The target was a SUKH-3 domain-containing protein from Actinomycetes.

Target sequence: MDLDVSSESRAALAAQGWTKDRSVDVSALIGRLEAVGFRVDDWMRGVLGSLVGIRVSPVNEDGVNFQNGDPFVVDPLAIGVRHFSEARELQDRFKVTFCPLGWWLCRSHVYFSTEGPVVASLPGVIWHVGSTLSEAIDMMLLGNRPLVRLLSEDGMESRDF

Starting minibinder: MPSKETLKRIMKKIFEHLDIDDEEELEEFEEMIDNEDNPKKRLEKFFEAVLKLMRKYSRRRRR

Predicted starting complex, target first:
Amino acid sequence: MDLDVSSESRAALAAQGWTKDRSVDVSALIGRLEAVGFRVDDWMRGVLGSLVGIRVSPVNEDGVNFQNGDPFVVDPLAIGVRHFSEARELQDRFKVTFCPLGWWLCRSHVYFSTEGPVVASLPGVIWHVGSTLSEAIDMMLLGNRPLVRLLSEDGMESRDF
Amino acid sequence: MPSKETLKRIMKKIFEHLDIDDEEELEEFEEMIDNEDNPKKRLEKFFEAVLKLMRKYSRRRRR
């Protein structure tokens, strides 16, 4: 699966063994995600097959937008199996179908969607990581724009940002 | 705009999520929130505190 990421992000992924032809067997992983309630379409399966097991440190940890020393880690089972209620709330708020992807900034749980949006969730806080998967990967690896910060609790709706 | 109570509750949950057991640091955050009466400035201080926690408790060298 080819990713429309920047040349810097592509080089960082490649350094960790990623190629556009990477395809890991994710059938058992998807079966477990679906058993807890996730709906994984064919495009999402392609994304997971391309990325599962990838761990990429950020290219520049000392960015002016925010300091980002946390790797992007593709491990959907580590978060998805225990956090379906979190994903349901995010799906309701953003009106998309989310699939778990892995961890990022401060052990936030990253979810991606076929509709485009990618978010990372902490208790009470949501990072809008990108409007597409490729944009979100660039954000997580390069820190190339300010974090879009949302509150998900009490008196704040995601639309307030 | 979120209330002072809401921001303090969220920060406590973030501390738990990050396994932070530094009660003095949480109390300093709570005092900062209690002392800022402007809701927009208070929200900005909350997010700056979250970013500070990310820098301090990042595990980047071990990952």
């Amino acid at each position: 699966m080819d990713l429309d990421v920047s040349s810097e992000s592509r080089a960082a992924l490649a350094a960790q063994g990623w190629t556009k032809d990477r395809s890991v067997d994710v059938s058992a992983l998807i079966g477990r995600l679906e058993a807890v309630g996730f709906r994984v379409d064919d495009w999402m399966r392609g994304v997971l097959g391309s990325l599962v097991g990838i761990r990429v440190s950020p290219v520049n940890e000392d960015g002016v937008n925010f300091q980002n020393g946390d790797p992007f880690v593709v491990d959907p089972l580590a978060i998805g199996v225990r956090h379906f209620s979190e994903a349901r709330e995010l799906q309701d708020r953003f009106k998309v179908t989310f699939c778990p992807l892995g961890w990022w900034l401060c052990r936030s749980h990253v979810y991606f969607s076929t509709e485009g949006p990618v978010v990372a969730s902490l208790p009470g806080v949501i990072w809008h990581v990108g409007s597409t998967l490729s944009e979100a990967i660039d954000m997580m690896l390069l820190g190339n724009r300010p974090l879009v910060r949302l509150l998900s609790e009490d008196g704040m709706e995601s639309r307030d940002f | 705009m979120p209330s002072k109570e809401t921001l303090k509750r969220i920060m406590k949950k973030i501390f738990e999520h990050l396994d932070i057991d530094d009660e003095e640091e949480l109390e300093e955050f709570e005092e900062m929130i209690d002392n800022e009466d402007n809701p927009k400035k208070r929200l900005e201080k909350f997010f700056e505190a979250v970013l500070k926690l990310m820098r301090k408790y990042s595990r980047r060298r071990r990952r």

Every structure and outcome here was computed, with nothing measured at the bench.

## Candidate 1

We begin with L18V and R55K. Binder L18 rested on target C106, and R55 on target Q67. Should these mutations be adopted, the prediction went, the target would be held about equally tightly, so the starting design remained the incumbent. Both replacements kept their partners, and K55 added a hydrogen bond. Binder D19 lost its salt bridge to target R107 at no evident net cost.

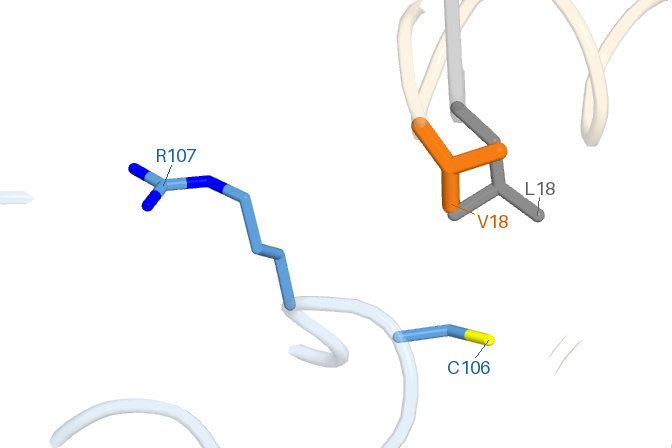
L18V beside target C106 and R107, with the old side chain gray, the new one orange and target residues blue. Each close-up shows one of several predicted models, with close polar atoms joined by dashes; the description keeps to bonds found in a majority of the models.

## Candidate 2

Next came F46E, V50I, R60Y and R63N. Binder F46 touched target V125 and L151, V50 touched target W127, and the arginines had no steady partners. When these were introduced, the modelled complex was about as tight, and the incumbent stayed. The binder shifted, and a salt bridge from E46 to target R149 perhaps offset lost hydrophobic contact.

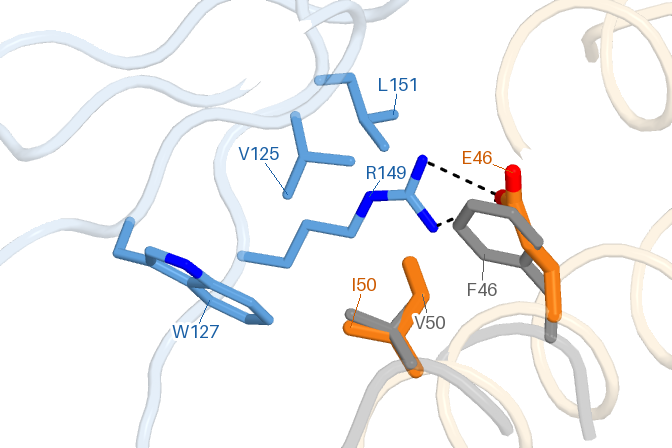
F46E and V50I near target V125, W127, R149 and L151.

## Candidate 3

This combined K13L, I14M, D19F and S58T. Binder K13 and D19 formed salt bridges with target E153 and R107, respectively. I14 grazed target P123 and V125, and S58 hydrogen-bonded to target D70. I'd call the set a loser for predicted binding. It could not be placed reliably, so lost charge pairs were only a suspect.

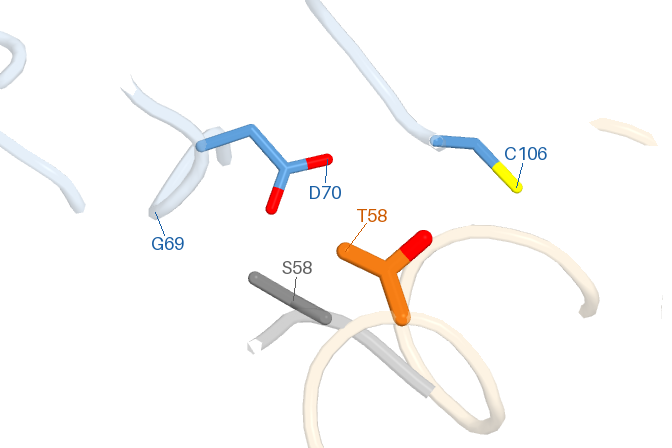
S58T near target G69, D70 and C106.

## Candidate 4

Here we had P2I and F47W. Binder P2 touched target L151 and M156, while F47 lay against target strand residues V125, R149, L150 and L151. Given both, the variant was expected to far surpass the incumbent, and it took over. I2 kept only L151, while W47 kept all its partners. Its larger ring plausibly covered the strands better, though neither mutation was isolated.

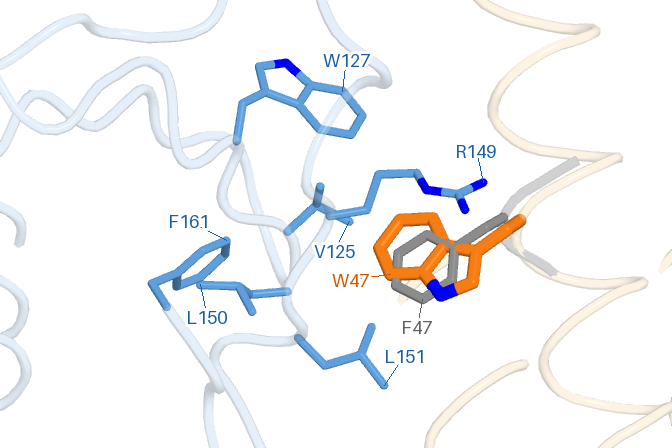
F47W among target V125, W127, R149, L150 and L151.

## Candidate 5

L43N and L51F changed light contacts in the binder's third helix: L43 with target L151, and L51 with target L147 and R149. The computed verdict was detrimental. F51 made fuller contact, but polar N43 may have suited its leucine neighbor poorly.

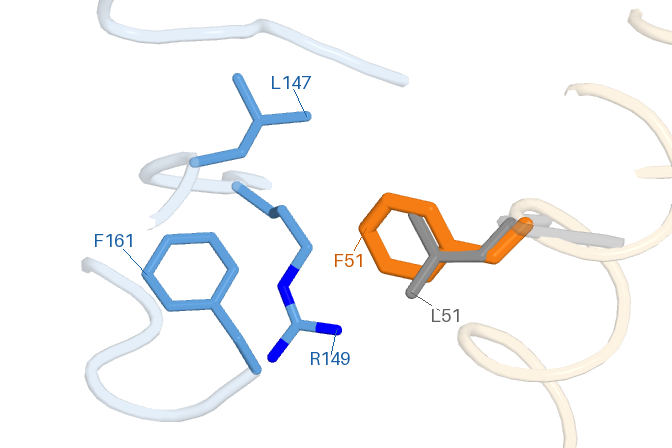
L51F near target L147, R149 and F161.

## Candidate 6

L18F enlarged the binder leucine resting on target C106. Should it be adopted, the target was predicted to be held far more weakly. F18 moved to target L122, the binder shifted, and binder H17 and D19 lost polar contacts with target R107. A position that had tolerated valine apparently lacked room for a ring.

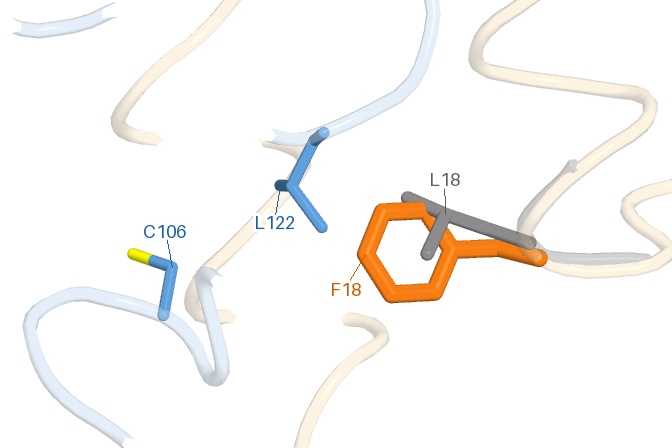
L18F near target C106 and L122, with the old binder laid onto the new pose.

## Candidate 7

I14T altered a residue in the binder's first helix that brushed target L122, P123 and V125. When it was introduced, the predicted complex was much weaker, with no dependable placement. Smaller, more polar threonine probably served this hydrophobic patch, or the binder's own core, poorly.

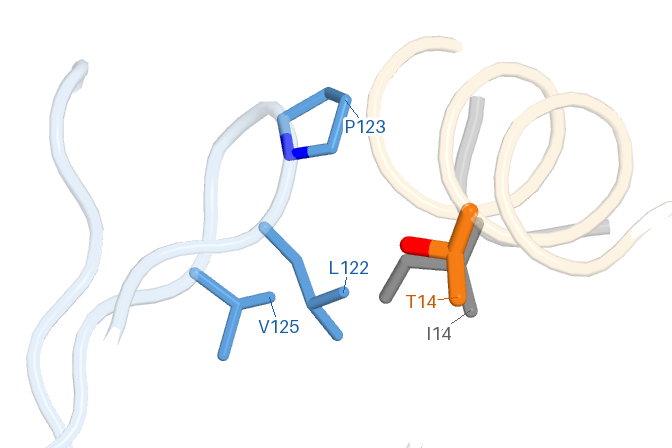
I14T near target L122, P123 and V125.

## Candidate 8

Now consider H17F, E30F, S58Q and R61N. Binder H17 hydrogen-bonded to target C106 and R107 and touched target L122 and P123. S58 skimmed target D70 and C106, while the others had no steady contacts. I'd call this a predicted winner, and it became the incumbent. F17 kept the nonpolar contacts and a backbone hydrogen bond. The longer Q58 hydrogen-bonded to target N68, G69 and D70, and binder Y57 gained target C106 and R107. Any of these could have helped.

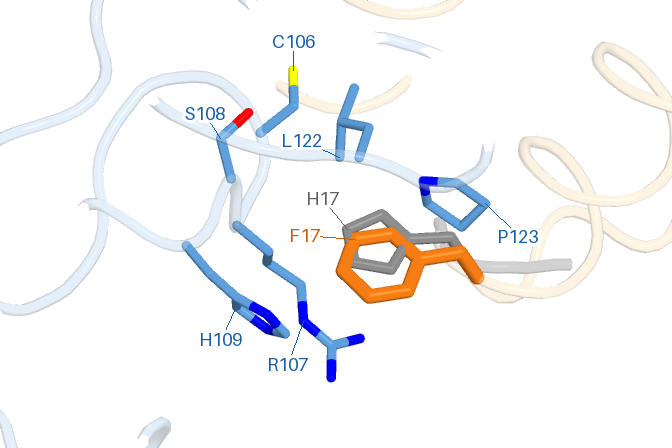
H17F among target C106, R107, L122 and P123.

## Candidate 9

This paired R9E with F17Y. Binder R9 formed a salt bridge with target E153, and F17 nestled against target R107, L122 and P123. Given these, the variant was expected to fall far short of the incumbent. E9 put like charges together, a likely penalty, while Y17 hydrogen-bonded to R107's backbone but no longer lay against that residue.

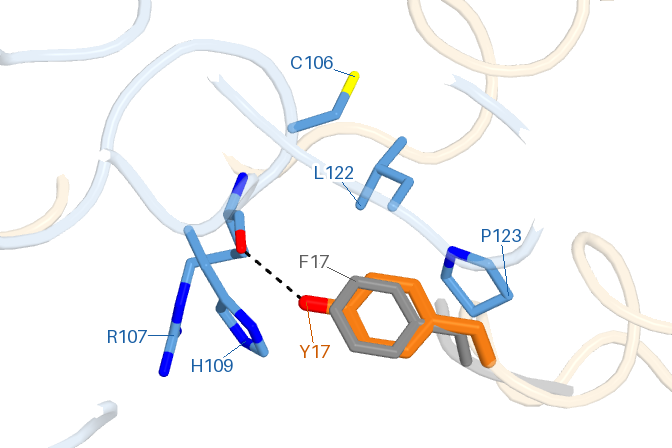
F17Y near target R107, L122 and P123.

## Candidate 10

F17Y, beside target R107, L122 and P123, returned with M54D. Binder M54 sat against target L105, C106 and W127. The computed verdict was strongly detrimental, and no reliable arrangement emerged. Burying aspartate in that greasy patch would be costly, though tyrosine could have shared the blame.

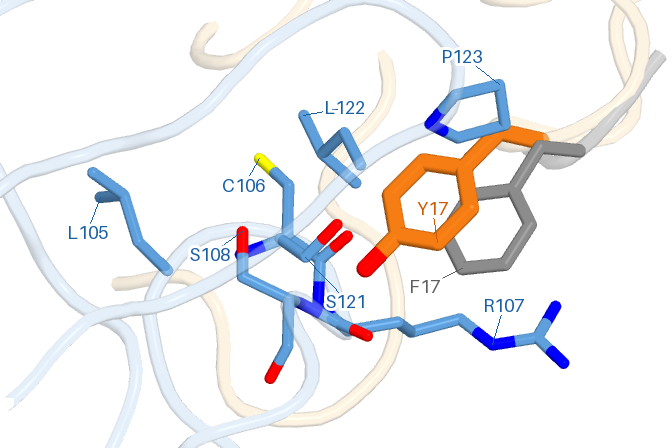
F17Y near target R107, L122 and P123, with the variant laid onto the earlier pose.

## Candidate 11

Y57E and Q58N changed neighbors. Binder Y57 leaned on target C106 and R107, and Q58 hydrogen-bonded to target N68, G69 and D70. Should both be adopted, the modelled grip would weaken. E57 only grazed R107, and the shorter N58 lost N68, suggesting that ring contact, reach or both mattered.

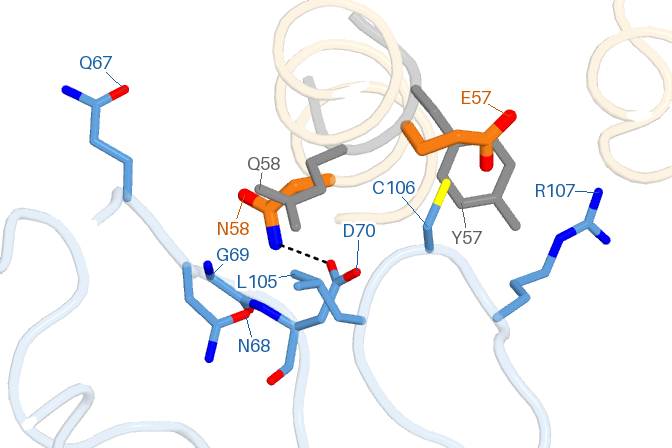
Q58N and Y57E near target N68, G69, D70, C106 and R107.

## Candidate 12

T6R replaced a binder threonine that just reached target E153. When it was introduced, the predicted complex was tighter, making this the incumbent. R6 formed a salt bridge with target D154 and hydrogen-bonded to target S152's backbone. Binder R9 switched from E153 to target D154 and E157. A long, positive side chain apparently suited this acidic stretch.

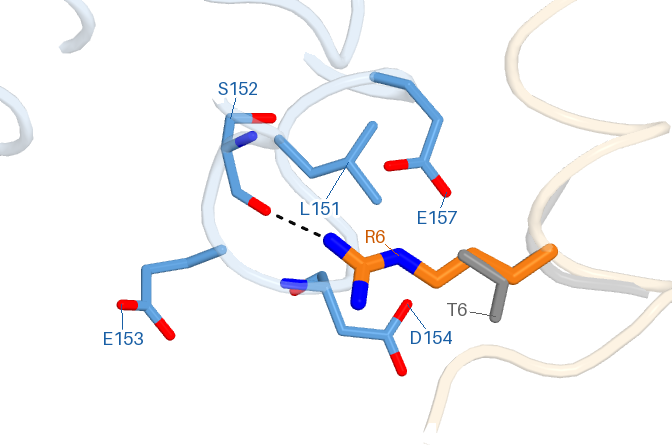
T6R near target S152, E153, D154 and E157.

## Candidate 13

Next were R6E, D19P, Y57R and Q58A. Binder R6 paired with target D154, and D19 with target R107. Y57 touched target C106 and R107, and Q58 bonded to target N68 and D70. I'd call these a heavy loser for predicted binding. The placement was uncertain, and charge reversal beside the acidic loop was just one plausible cause.

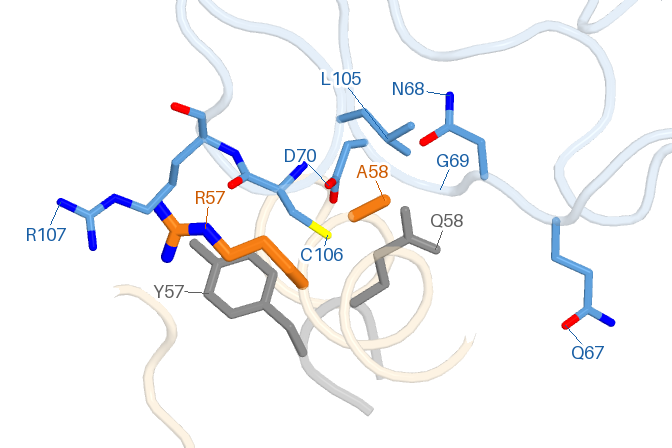
Q58A and Y57R near target N68, D70, C106 and R107, with the variant laid onto the earlier pose.

## Candidate 14

This joined I14L, L18D, R55Y and Q58N. Binder I14 brushed target P123 and V125, L18 met target C106, R55 met target Q67, and Q58 bonded to target N68 and D70. Given all four, the variant was expected to trail the incumbent badly. With no trustworthy complex to inspect, no single mutation could be blamed.

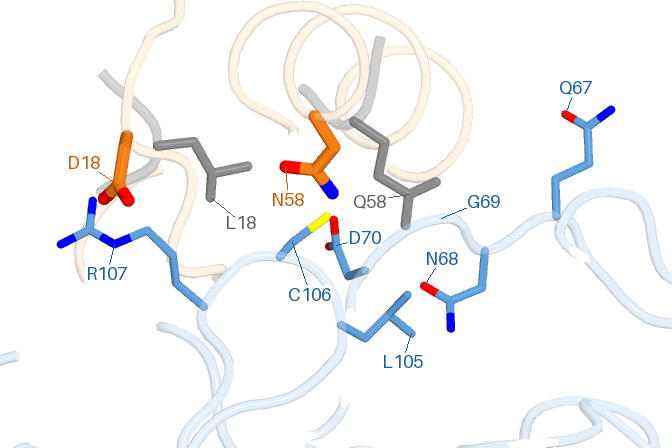
Q58N and L18D near target N68, D70 and C106, with the variant laid onto the earlier pose.

## Candidate 15

I2P restored proline where binder I2 touched target L151. The computed verdict was inconsequential, and the incumbent stood. Proline kept that contact, which pointed to F47W as the likely source of candidate 4's gain.

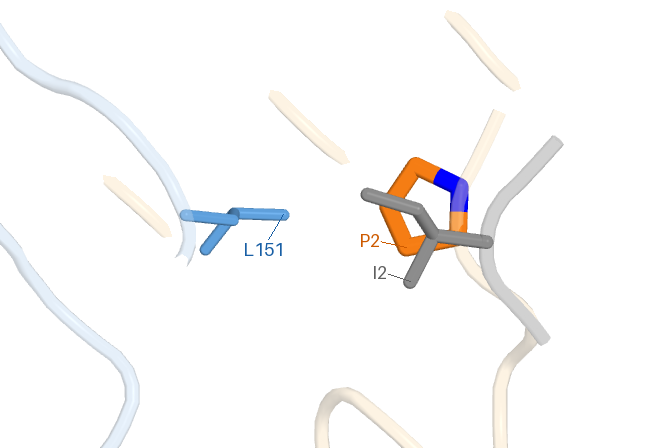
I2P beside target L151.

## Candidate 16

Then came I10W, F17E, F46M and Y57R. Binder I10 touched target G124 and E157, and F17 touched target R107, L122, P123 and F161. F46 lay on target V125 and L151, and Y57 on target C106 and R107. Should these be adopted, the predicted hold would be far weaker. No convincing placement emerged; crowding at position 10 or the loss of aromatic rings might explain it.

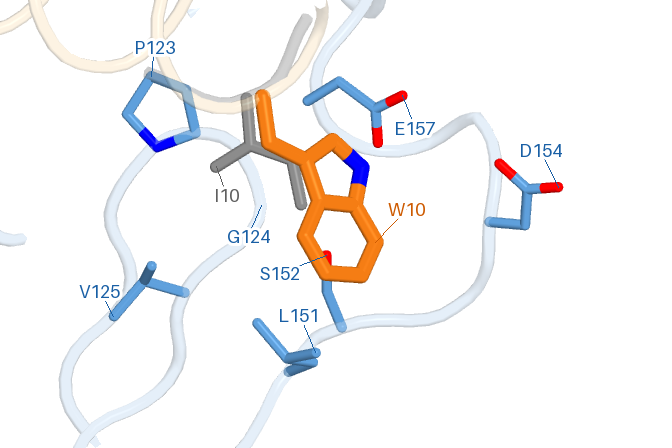
I10W near target G124, V125 and E157, with the variant laid onto the earlier pose.

## Candidate 17

Q58K changed the binder glutamine bonded to target N68 and D70. When it was introduced, the modelled complex was much weaker. K58 found a salt bridge with target E61 but lost those hydrogen bonds. Lysine can only donate them, whereas glutamine also accepts, which probably suited this loop better.

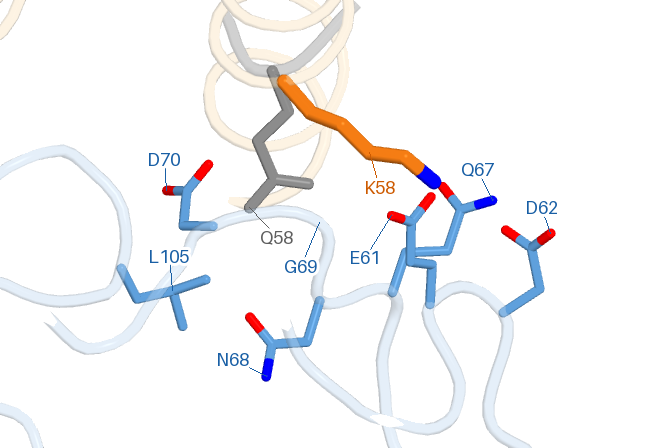
Q58K near target E61, N68, G69 and D70.

## Candidate 18

L43M replaced a binder leucine in light contact with target L151. I'd call it a major loser for predicted binding. M43 touched L151 more fully, yet binder R9 lost target D154 and binder I10 lost target E157. Leucine may have helped position the first helix, though the contacts did not establish that.

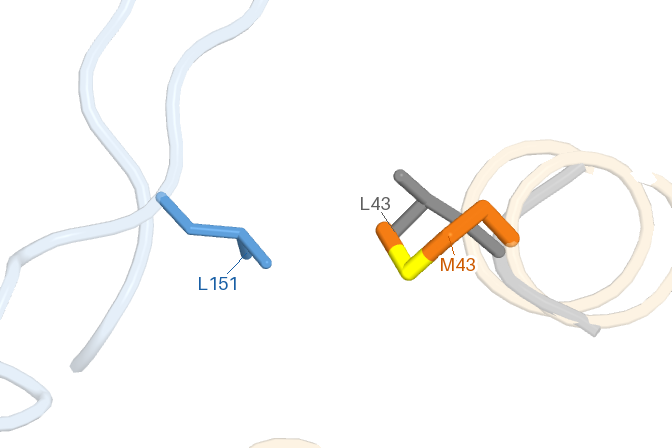
L43M beside target L151.

## Candidate 19

I2P came with I14L. Binder I2 touched target L151, and I14 brushed target P123 and V125. Given both, the variant was expected to surpass the incumbent, and it replaced it. P2 kept its contact, while L14 settled against target L122 and P123. Since I2P alone had been neutral, leucine's different branching probably supplied the better fit.

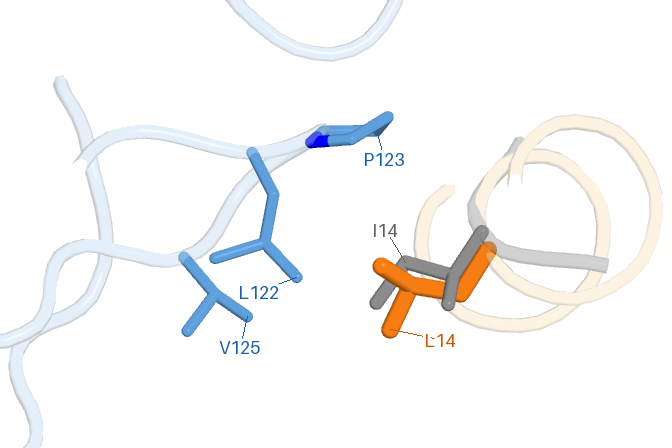
I14L near target L122, P123 and V125.

## What the predictions favored

Candidate 19 was the best overall, far ahead of the start in predicted binding. It carried T6R, I14L, H17F, E30F, F47W, S58Q and R61N.

Final sequence: MPSKERLKRIMKKLFEFLDIDDEEELEEFFEMIDNEDNPKKRLEKFWEAVLKLMRKYQRRNRR

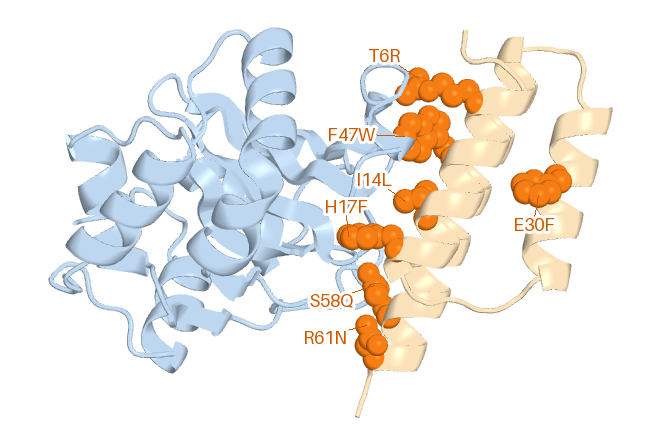
The whole final complex, with the target pale blue, the binder pale orange and side chains that differ from the start as orange spheres.

The predictions favored a hydrophobic center. Binder W47 covered target V125 and R149 through L151, binder L14 and F17 met target L122 and P123, and binder M54 met target L105, C106 and W127. Around target C106 and R107, they favored a modest aliphatic residue at binder position 18 and tyrosine at 57. At the edges, they favored arginines at binder positions 6 and 9, facing target D154 and E157, and glutamine at 58, reaching the target's Q67 to D70 loop.

The single mutations to avoid were I14T, L18F, L43M and Q58K. Acidic residues at binder positions 6, 9, 17, 18, 54 and 57 also looked unfavorable, though each appeared only in combination. A new salt bridge or a fuller contact did not ensure better predicted binding when existing contacts were lost along the way.